How does an antibody hold a surface where acidic side chains lie among hydrophobic ones? Covering a nonpolar patch releases ordered water, but burying a carboxylate is costly unless it finds a partner. Our site, on a bacterial DUF3010 domain-containing protein, presents that mixture across helix, strand and loops.

Here is the target: MKVIAIDIDSSRVIIYAIELLDDGTISNITGDFKSITIKDDYDNSEIREFQSTIHSFFDNLNPTKIAVLKRMTKGKFAASPVSFKLEGLIQCYQNCDVQFVSPLTLNAFYKKNVSTIELQNKYQTNAARLAQYLIS

And here is our starting antibody Fv: VH: EVQLVQSGAEVKKPGSSVKVSCKASGYNAMLLFLHWVRQAPGQGLEWIGEINTYYDTTKYNQKFKDRATLTVDKSTSTAYMELSSLRSEDTAVYYCARRGFDYVERPLVVWGQGTLVTVSS VL: DIQMTQSPSSVSASVGDRVTITCKASQSIDDYLAWYQQKPGKSPKLLIYKNKPADSGVPSRFSDSGSGTDFTLTISSLQPEDFATYFCQQFYSTPYTFGGGTKVEIK

Computed backbone of the complex, before any changes:
């Protein structure tokens, strides 16, 4: 079972992908595609390249689940508008439905479970936590 | 690590065509925005063009537009560069190269080993 | 097309020498410049782009400066493994173009 977890921080899309093997071991299958950042979301070429890059990554792995960690849409702590534009481009992927998981759901899960996924990079923490949730 | 593996050296006659292959190998190997660059013996580098392997869209250096064709076979993750109407000045090492995944202003990060094409009568 | 004029075409230098290579664009490319190192029989290797090292493995003796049209690559203290040909490349607009190269040779 292969899952892809996505955390969006402003214009940076953070990726963590894992495979749950038949023997119960977890393999990190993210490779070198750990994050992607855009500079100008008003540039059509940049937006098309973002979409083609992330959709190609999904095609390459052929996952059973893809999930994005939800962010606040309103109020003082709302995520930036560019982050929701990137989320929409990810959601347009046609070969696997994209799930949306609230931080509350993730927090409730980790009240009862210990994180077992080793991190190579601290910025991937939320994506890795989501990935472990997806294989549970 | 991702590697780009190219087809072997070729000897061609003037007026013929050559088709060089480039295959991504290694863990989570993707082609994406693949570029083709050539280097004549003892000379500098010359950009031929690029292909977006997801949309099958191409951009060519105008110098090569009428003779070069960039394609991809998605089922095998293999890209091809075909150059027609070969001349002796087309003798060069041909490289495929991929940009970094962070598409914001990344140059060519992963290079194939090169394919020597010799055009002689 | 943006022309990239690289100089010198070759440099004869000793280990420990400071080497400077220049690259001039025919029009502004902002900071969209890359430097590649190529050893005989090998593919080019990215060293620097947009005035920063390509990765943490690039030795600190390699640095560059410039924006607009005039760029320099500096090797502050030449090492034996630095004897190679160096190319600049603009990646501001297609067709992407390269400088003619600078061969750094042992004196």
């Amino acid at each position: 079972m292969k899952v892809i977890a996505i955390d969006i921080d402003s214009s940076r899309v953070i990726i963590y992908a894992i495979e749950l093997l038949d023997d119960g071991t977890i393999s990190n299958i993210t490779g070198d595609f750990k994050s992607i950042t855009i500079k100008d979301d008003y540039d059509n070429s940049e937006i098309r390249e973002f979409q083609s890059t992330i959709h190609s990554f999904f095609d390459n792995l052929n996952p059973t689940k893809i999930a994005v960690l939800k962010r606040m849409t309103k109020g003082k702590f709302a995520a930036s508008p560019v982050s929701f534009k990137l989320e929409g481009l990810i959601q347009c992927y046609q070969n696997c439905d994209v799930q949306f998981v609230s931080p509350l759901t993730l927090n409730a899960f980790y009240k009862k479970n210990v994180s077992t996924i080793e991190l190579q990079n601290k910025y991937q923490t939320n994506a890795a936590r989501l990935a472990q949730y997806l294989i549970s | 690590e991702v590697q780009l593996v190219q087809s072997g050296a070729e000897v061609k006659k003037p007026g013929s065509s050559v088709k060089v292959s480039c295959k991504a190998s290694g863990y989570n190997a993707m082609l994406l925005f693949l570029h083709w660059v050539r280097q004549a013996p003892g000379q500098g580098l010359e950009w031929i063009g690029e292909i977006n392997t997801y949309y099958d869209t191409t951009k060519y250096n105008q110098k090569f537009k009428d003779r070069a064709t960039l394609t991809v076979d998605k089922s095998t993750s293999t890209a091809y560069m075909e150059l027609s109407s070969l001349r002796s000045e087309d003798t060069a090492v041909y490289y495929c190269a991929r940009r970094g995944f962070d598409y914001v202003e990344r140059p060519l990060v992963v290079w194939g080993q090169g394919t020597l094409v010799t055009v002689s009568s | 097309d943006i022309q990239m004029t690289q100089s010198p075409s070759s440099v004869s230098a000793s280990v420990g020498d400071r080497v400077t290579i220049t690259c001039k664009a025919s029009q502004s490319i902002d900071d969209y410049l890359a430097w590649y190192q190529q050893k005989p029989g090998k593919s080019p290797k990215l060293l620097i782009y947009k005035n920063k090292p390509a990765d943490s493995g690039v030795p600190s003796r390699f640095s560059d400066s410039g924006s607009g049209t005039d760029f320099t690559l500096t090797i502050s203290s030449l090492q034996p493994e630095d004897f190679a040909t160096y190319f600049c490349q603009q990646f501001y607009s297609t067709p992407y173009t390269f400088g003619g190269g600078t061969k750094v040779e042992i004196k």

Antibody residues carry the prefix VH or VL, and unprefixed residues belong to the target. Numbering is sequential along each chain. Every structure and binding effect we discuss comes from computation, with no measurement behind it.

At the start, CDR-H1 lies against the loop at I29 and the helix around F57, CDR-H2 meets S52, and CDR-H3 reaches D32, K39 and E49. We compare each design with the best so far, which we call the working design.

## Design 1: VH E105W

We begin in CDR-H3 with VH E105W, and the prediction is essentially unchanged. The glutamate's salt bridge to K39 gives way to tryptophan lying against S45 and E46, while other contacts shift. Perhaps the new packing offsets the lost charge pair. We keep the glutamate.

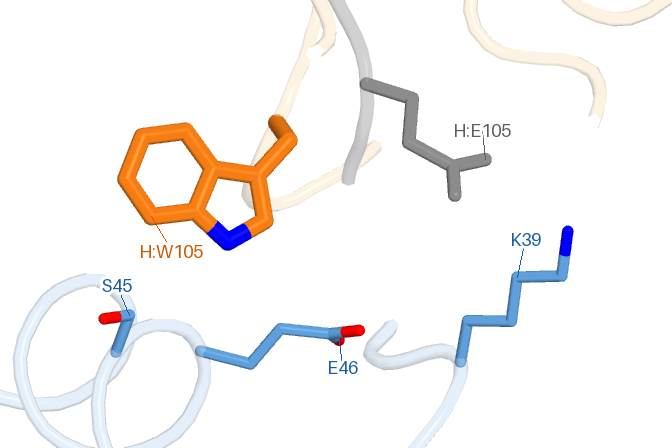
VH E105W, with the old side chain in gray, the new one in orange, and target K39, S45 and E46 in blue. Each close-up shows one of several predicted models, with close polar atoms joined by dashes; only those that persist from model to model count as bonds in the text.

## Design 2: VH L32Y

VH L32Y, in CDR-H1, is disfavored by the calculation. Leucine rests on the helix at T53 and S56, whereas tyrosine cannot be placed reliably. The ring may be too bulky for that space.

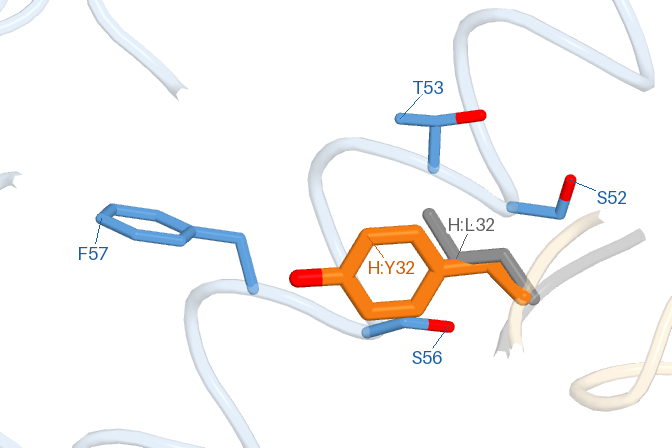
VH L32Y beside target S52, T53, S56 and F57.

## Design 3: VH R98H

At the base of CDR-H3, VH R98H gives a predicted loss. Arginine forms a salt bridge with D32. Histidine's position is uncertain, but a shorter, mostly neutral side chain would plausibly serve that aspartate less well.

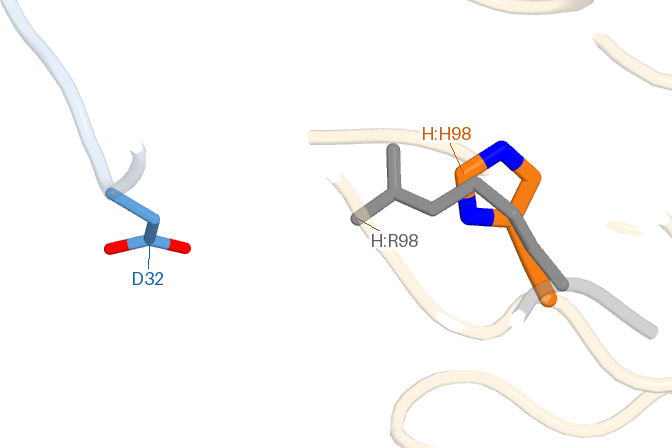
VH R98H with target D32.

## Design 4: VH Y103S

Further along that loop, VH Y103S comes out about level in the prediction. Tyrosine touches I36, I38, E46 and E49 and hydrogen-bonds to the E46 backbone, while serine merely grazes T37. VH F101 also trades D32 for T53. These contacts do not explain why losing the ring costs so little.

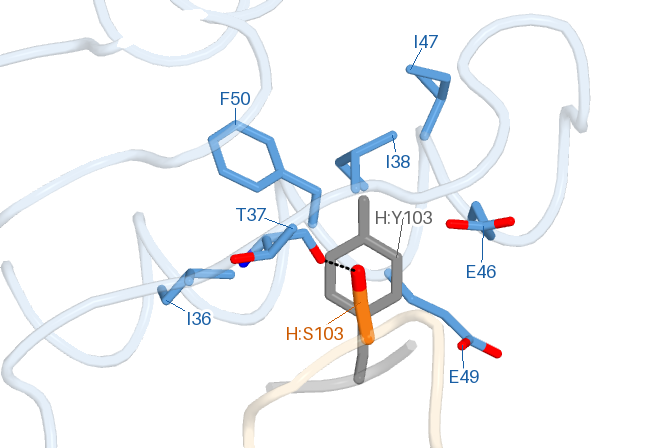
VH Y103S among target I36, T37, I38, E46 and E49.

## Design 5: VH R98G

With VH R98G, the modelled interface deteriorates. We have no dependable geometry for this variant, but glycine has no side chain to offer D32, so the missing salt bridge is again a likely cause.

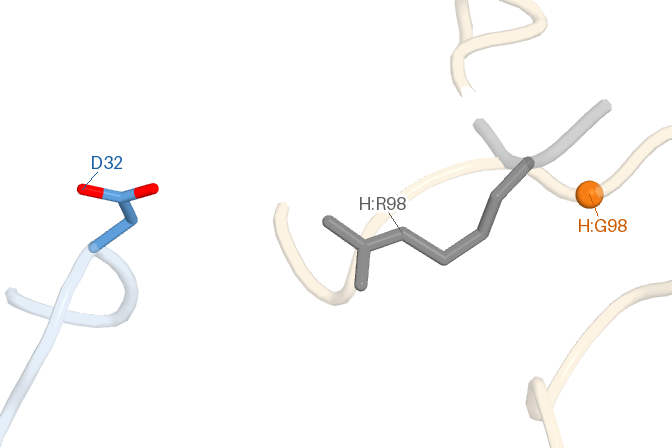
VH R98G with target D32.

## Design 6: VH Y103F and VL Y32I

Pairing VH Y103F with VL Y32I makes little predicted difference. Phenylalanine keeps the tyrosine's packing partners and adds T37 and F50. The hydrogen bond to E46 goes, and a backbone-to-backbone one forms with T37. In CDR-L1, isoleucine gives up a faint touch on K39. The starting antibody remains our working design.

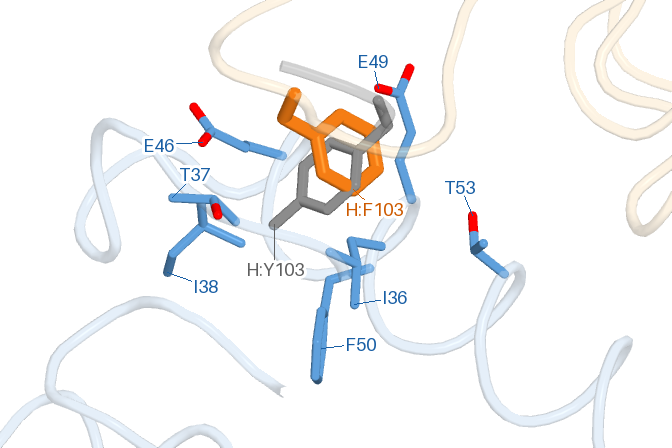
VH Y103F among target I36, T37, I38, E46, E49 and F50.

## Design 7: VH N28G

Back in CDR-H1, VH N28G is favored by the calculation. Asparagine hydrogen-bonds to N60 and the T30 backbone and leans on F57; glycine only skims I29, T30, G31 and N60. Elsewhere, VH V2 now meets D32 and VH D102 meets T37, while VH Y55 loses Q51 and VH Y103 loses I38. Glycine's flexibility may let the antibody settle more comfortably. This becomes the working design.

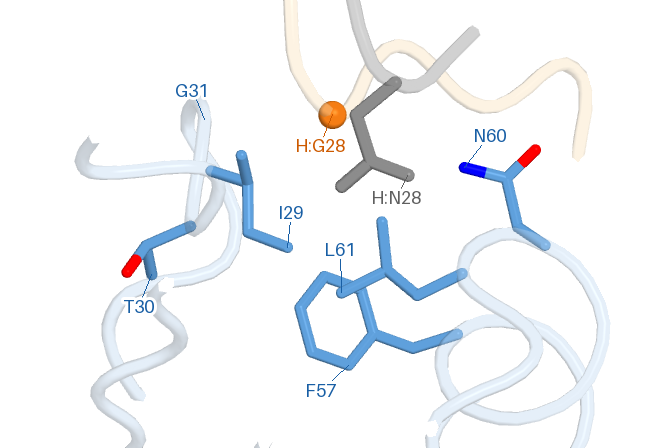
VH N28G near target I29, T30, G31, F57 and N60.

## Design 8: VH R98Y

VH R98Y brings a large predicted loss. The salt bridge to D32 is given up, and the tyrosine has no trustworthy placement. As with histidine and glycine, the replacement lacks arginine's long reach and positive charge, which probably matters.

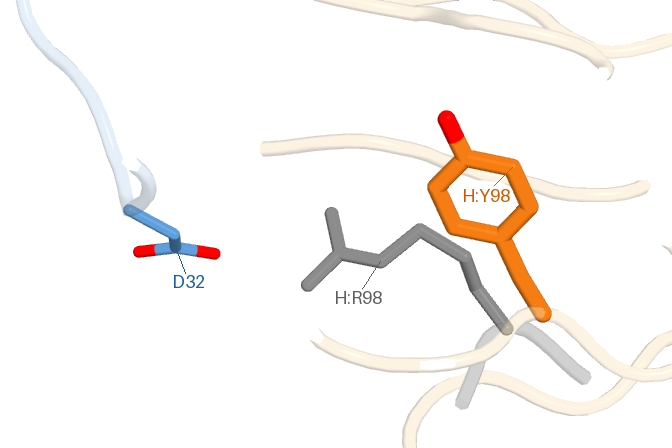
VH R98Y with target D32.

## Design 9: VH V104N

With VH V104N in CDR-H3, the modelled interface improves. Asparagine preserves valine's contact with K39 and adds a hydrogen bond to E46, although VH R106 loses a salt bridge to E49. An amide may suit these charged surroundings better than a hydrocarbon does. We carry it forward alongside VH N28G.

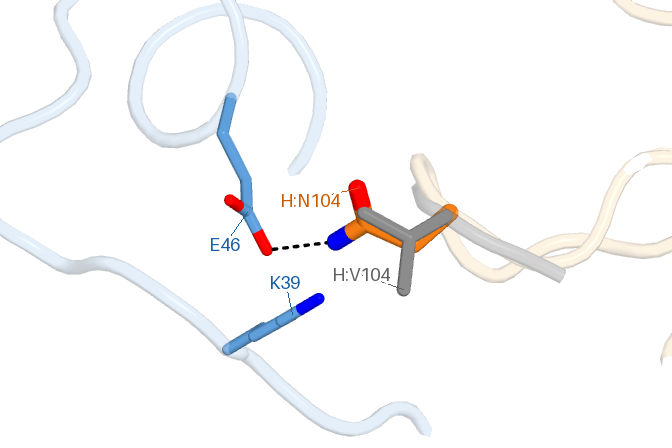
VH V104N with target K39 and E46.

## Design 10: VH L31I and VH N104V

Together, VH L31I and VH N104V come out far behind in the prediction. Neither residue at VH 31 holds a lasting contact with the target. The restored valine loses the E46 hydrogen bond and only brushes T37, K39 and E46, while VH Y54 leaves S56 and VH Y103 leaves S45. Design 9 suggests that the reversal contributes, but we cannot assign it the whole loss.

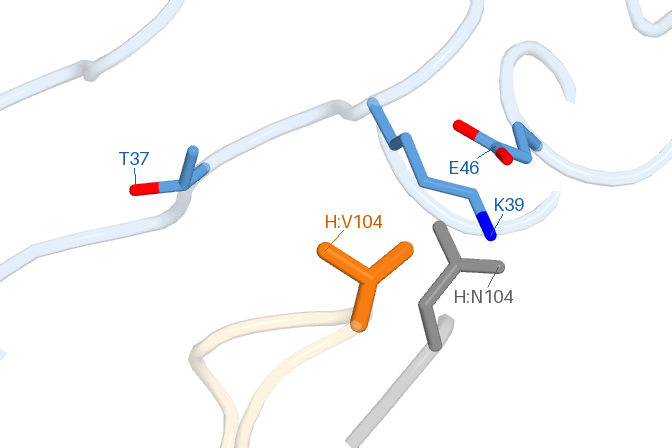
VH N104V near target T37, K39 and E46.

## Design 11: VH F101A

The calculation strongly disfavors VH F101A. This CDR-H3 ring sits against D32, F33 and T53, spanning the target's loop and helix. The alanine variant cannot be positioned with confidence, but a methyl group is presumably too small to fill that space.

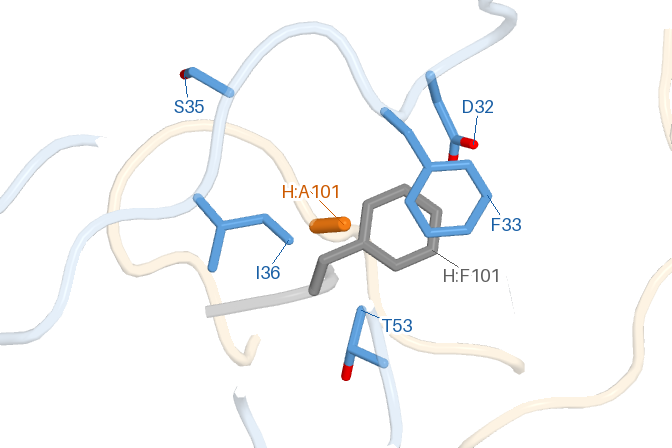
VH F101A among target D32, F33, S35, I36 and T53.

## Design 12: VH L32I and VL Y32E

Combining VH L32I with VL Y32E yields a predicted gain. Where leucine lies against T53 and S56, isoleucine just reaches T53. VL 32 has no stable target contact before or after, and VH N104 loses its hold on K39 and E46. The contacts do not account for this result, and we cannot separate the substitutions. Both enter the working design.

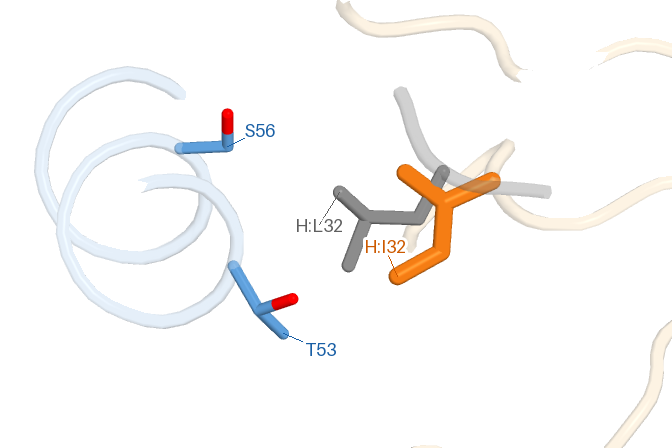
VH L32I beside target T53 and S56.

## Design 13: VH Y103R

VH Y103R comes out behind in the prediction. By now the tyrosine lies along S45, E46 and E49. Arginine keeps E46 and E49 and forms a salt bridge with D43, while VH Y54 gains H55 and VH N104 regains K39. Those additions leave the loss unexplained, though removing water from a charged group may cost more than the new pair returns.

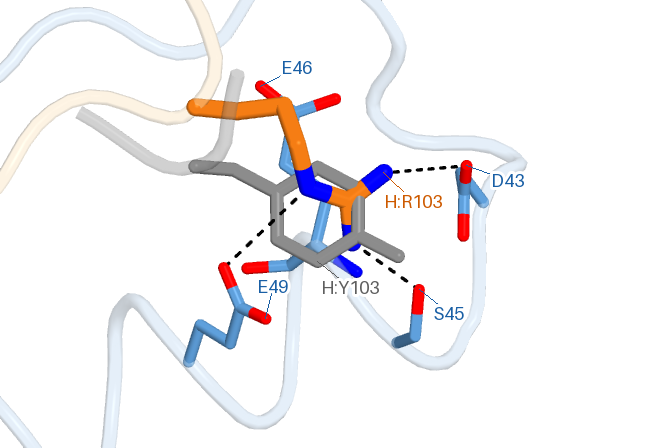
VH Y103R near target D43, S45, E46 and E49.

## Design 14: VH Y103H

At the same position, VH Y103H leaves the modelled interface about as good as before. Histidine covers the same residues as tyrosine and hydrogen-bonds to E49, and VH Y54 again picks up H55. The smaller ring seems an adequate stand-in, but the working design keeps tyrosine.

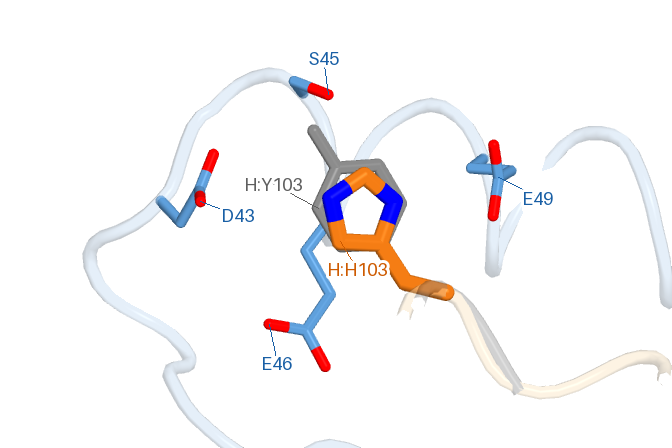
VH Y103H near target D43, S45, E46 and E49.

## Design 15: VH R99M

With VH R99M in CDR-H3, the modelled interface deteriorates sharply. This arginine forms a salt bridge with E49 on the helix. Where methionine would sit is unclear, but it offers length without charge, probably leaving the glutamate poorly compensated.

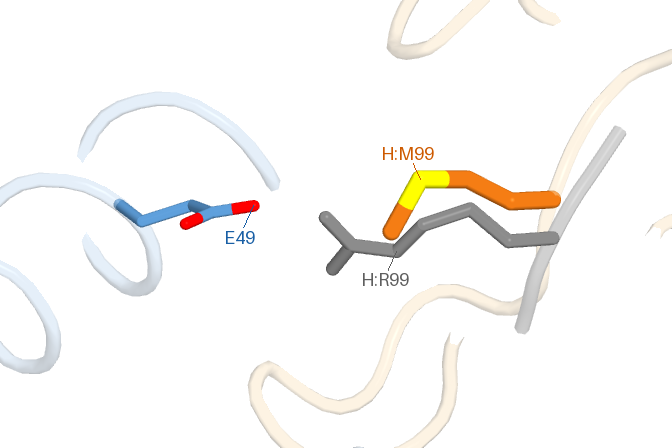
VH R99M with target E49.

## Design 16: VH R98Y and VH F101I

VH R98Y together with VH F101I is heavily disfavored by the calculation. We remove both the charge paired with D32 and the ring against D32, F33 and T53, and neither replacement is reliably located. Since VH R98Y alone gives a large predicted loss, we learn little about the isoleucine.

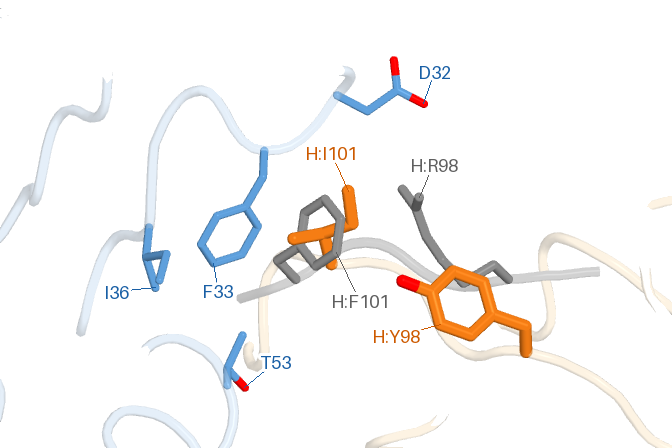
VH R98Y and VH F101I with target D32, F33, I36 and T53.

## Design 17: VH M30Q and VH Y55W

VH M30Q with VH Y55W produces a large predicted loss. In CDR-H1, methionine nestles against F33 and F57. Glutamine still touches F57 and hydrogen-bonds to its backbone and to S56, but loses F33. In CDR-H2, tryptophan rests on S52, where tyrosine only skirts R48 and S52. VH N52 also bonds to S52, and VH Y54 meets H55. Polar bonds may be a poor exchange for hydrophobic packing, though either substitution could be responsible.

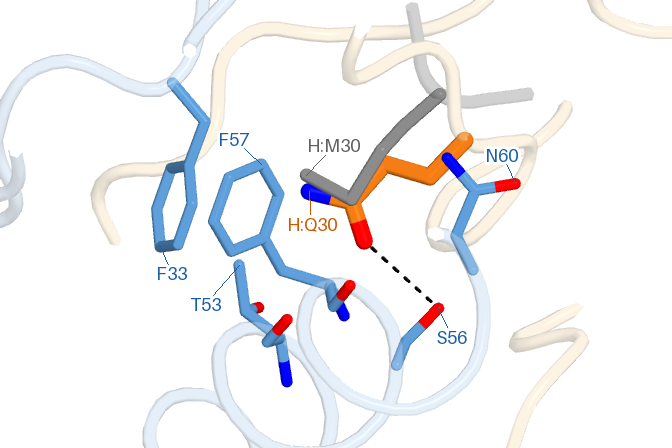
VH M30Q among target F33, T53, S56, F57 and N60.

## What this target asks of a binder

The best of the series is design 12, carrying VH N28G, VH L32I, VH V104N and VL Y32E. It comes out far ahead of the start in the prediction, with moderate confidence in its modelled interface.

Its sequence is: VH: EVQLVQSGAEVKKPGSSVKVSCKASGYGAMLIFLHWVRQAPGQGLEWIGEINTYYDTTKYNQKFKDRATLTVDKSTSTAYMELSSLRSEDTAVYYCARRGFDYNERPLVVWGQGTLVTVSS VL: DIQMTQSPSSVSASVGDRVTITCKASQSIDDELAWYQQKPGKSPKLLIYKNKPADSGVPSRFSDSGSGTDFTLTISSLQPEDFATYFCQQFYSTPYTFGGGTKVEIK

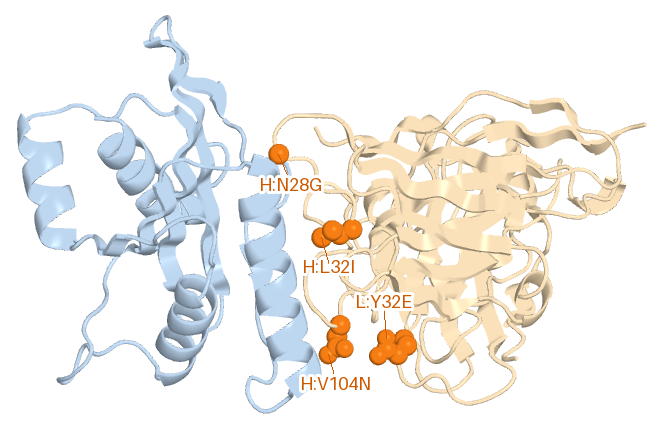
The whole final complex, with the target in pale blue, the antibody in pale orange, and side chains that differ from the start as orange spheres.

So how do we hold this mixed surface? The predictions favor a CDR-H3 with arginines at VH 98 and VH 99, paired with D32 and E49, and a phenylalanine at VH 101 against F33 and T53. Around that core they prefer glycine to asparagine at VH 28, and asparagine to valine at VH 104, even though the latter's hydrogen bond to E46 does not persist. Hydrophobic methionine at VH 30, isoleucine at VH 32 and glutamate at VL 32 have support only from paired substitutions. VH 103 is more forgiving, accepting serine or other rings with little computed change.

The predictions argue against neutralizing either core arginine, trimming away the ring at VH 101, or placing tyrosine at VH 32 or arginine at VH 103. They favor preserving the central charge pairs and aromatic packing, and an extra hydrogen bond or salt bridge elsewhere does not by itself promise a predicted gain.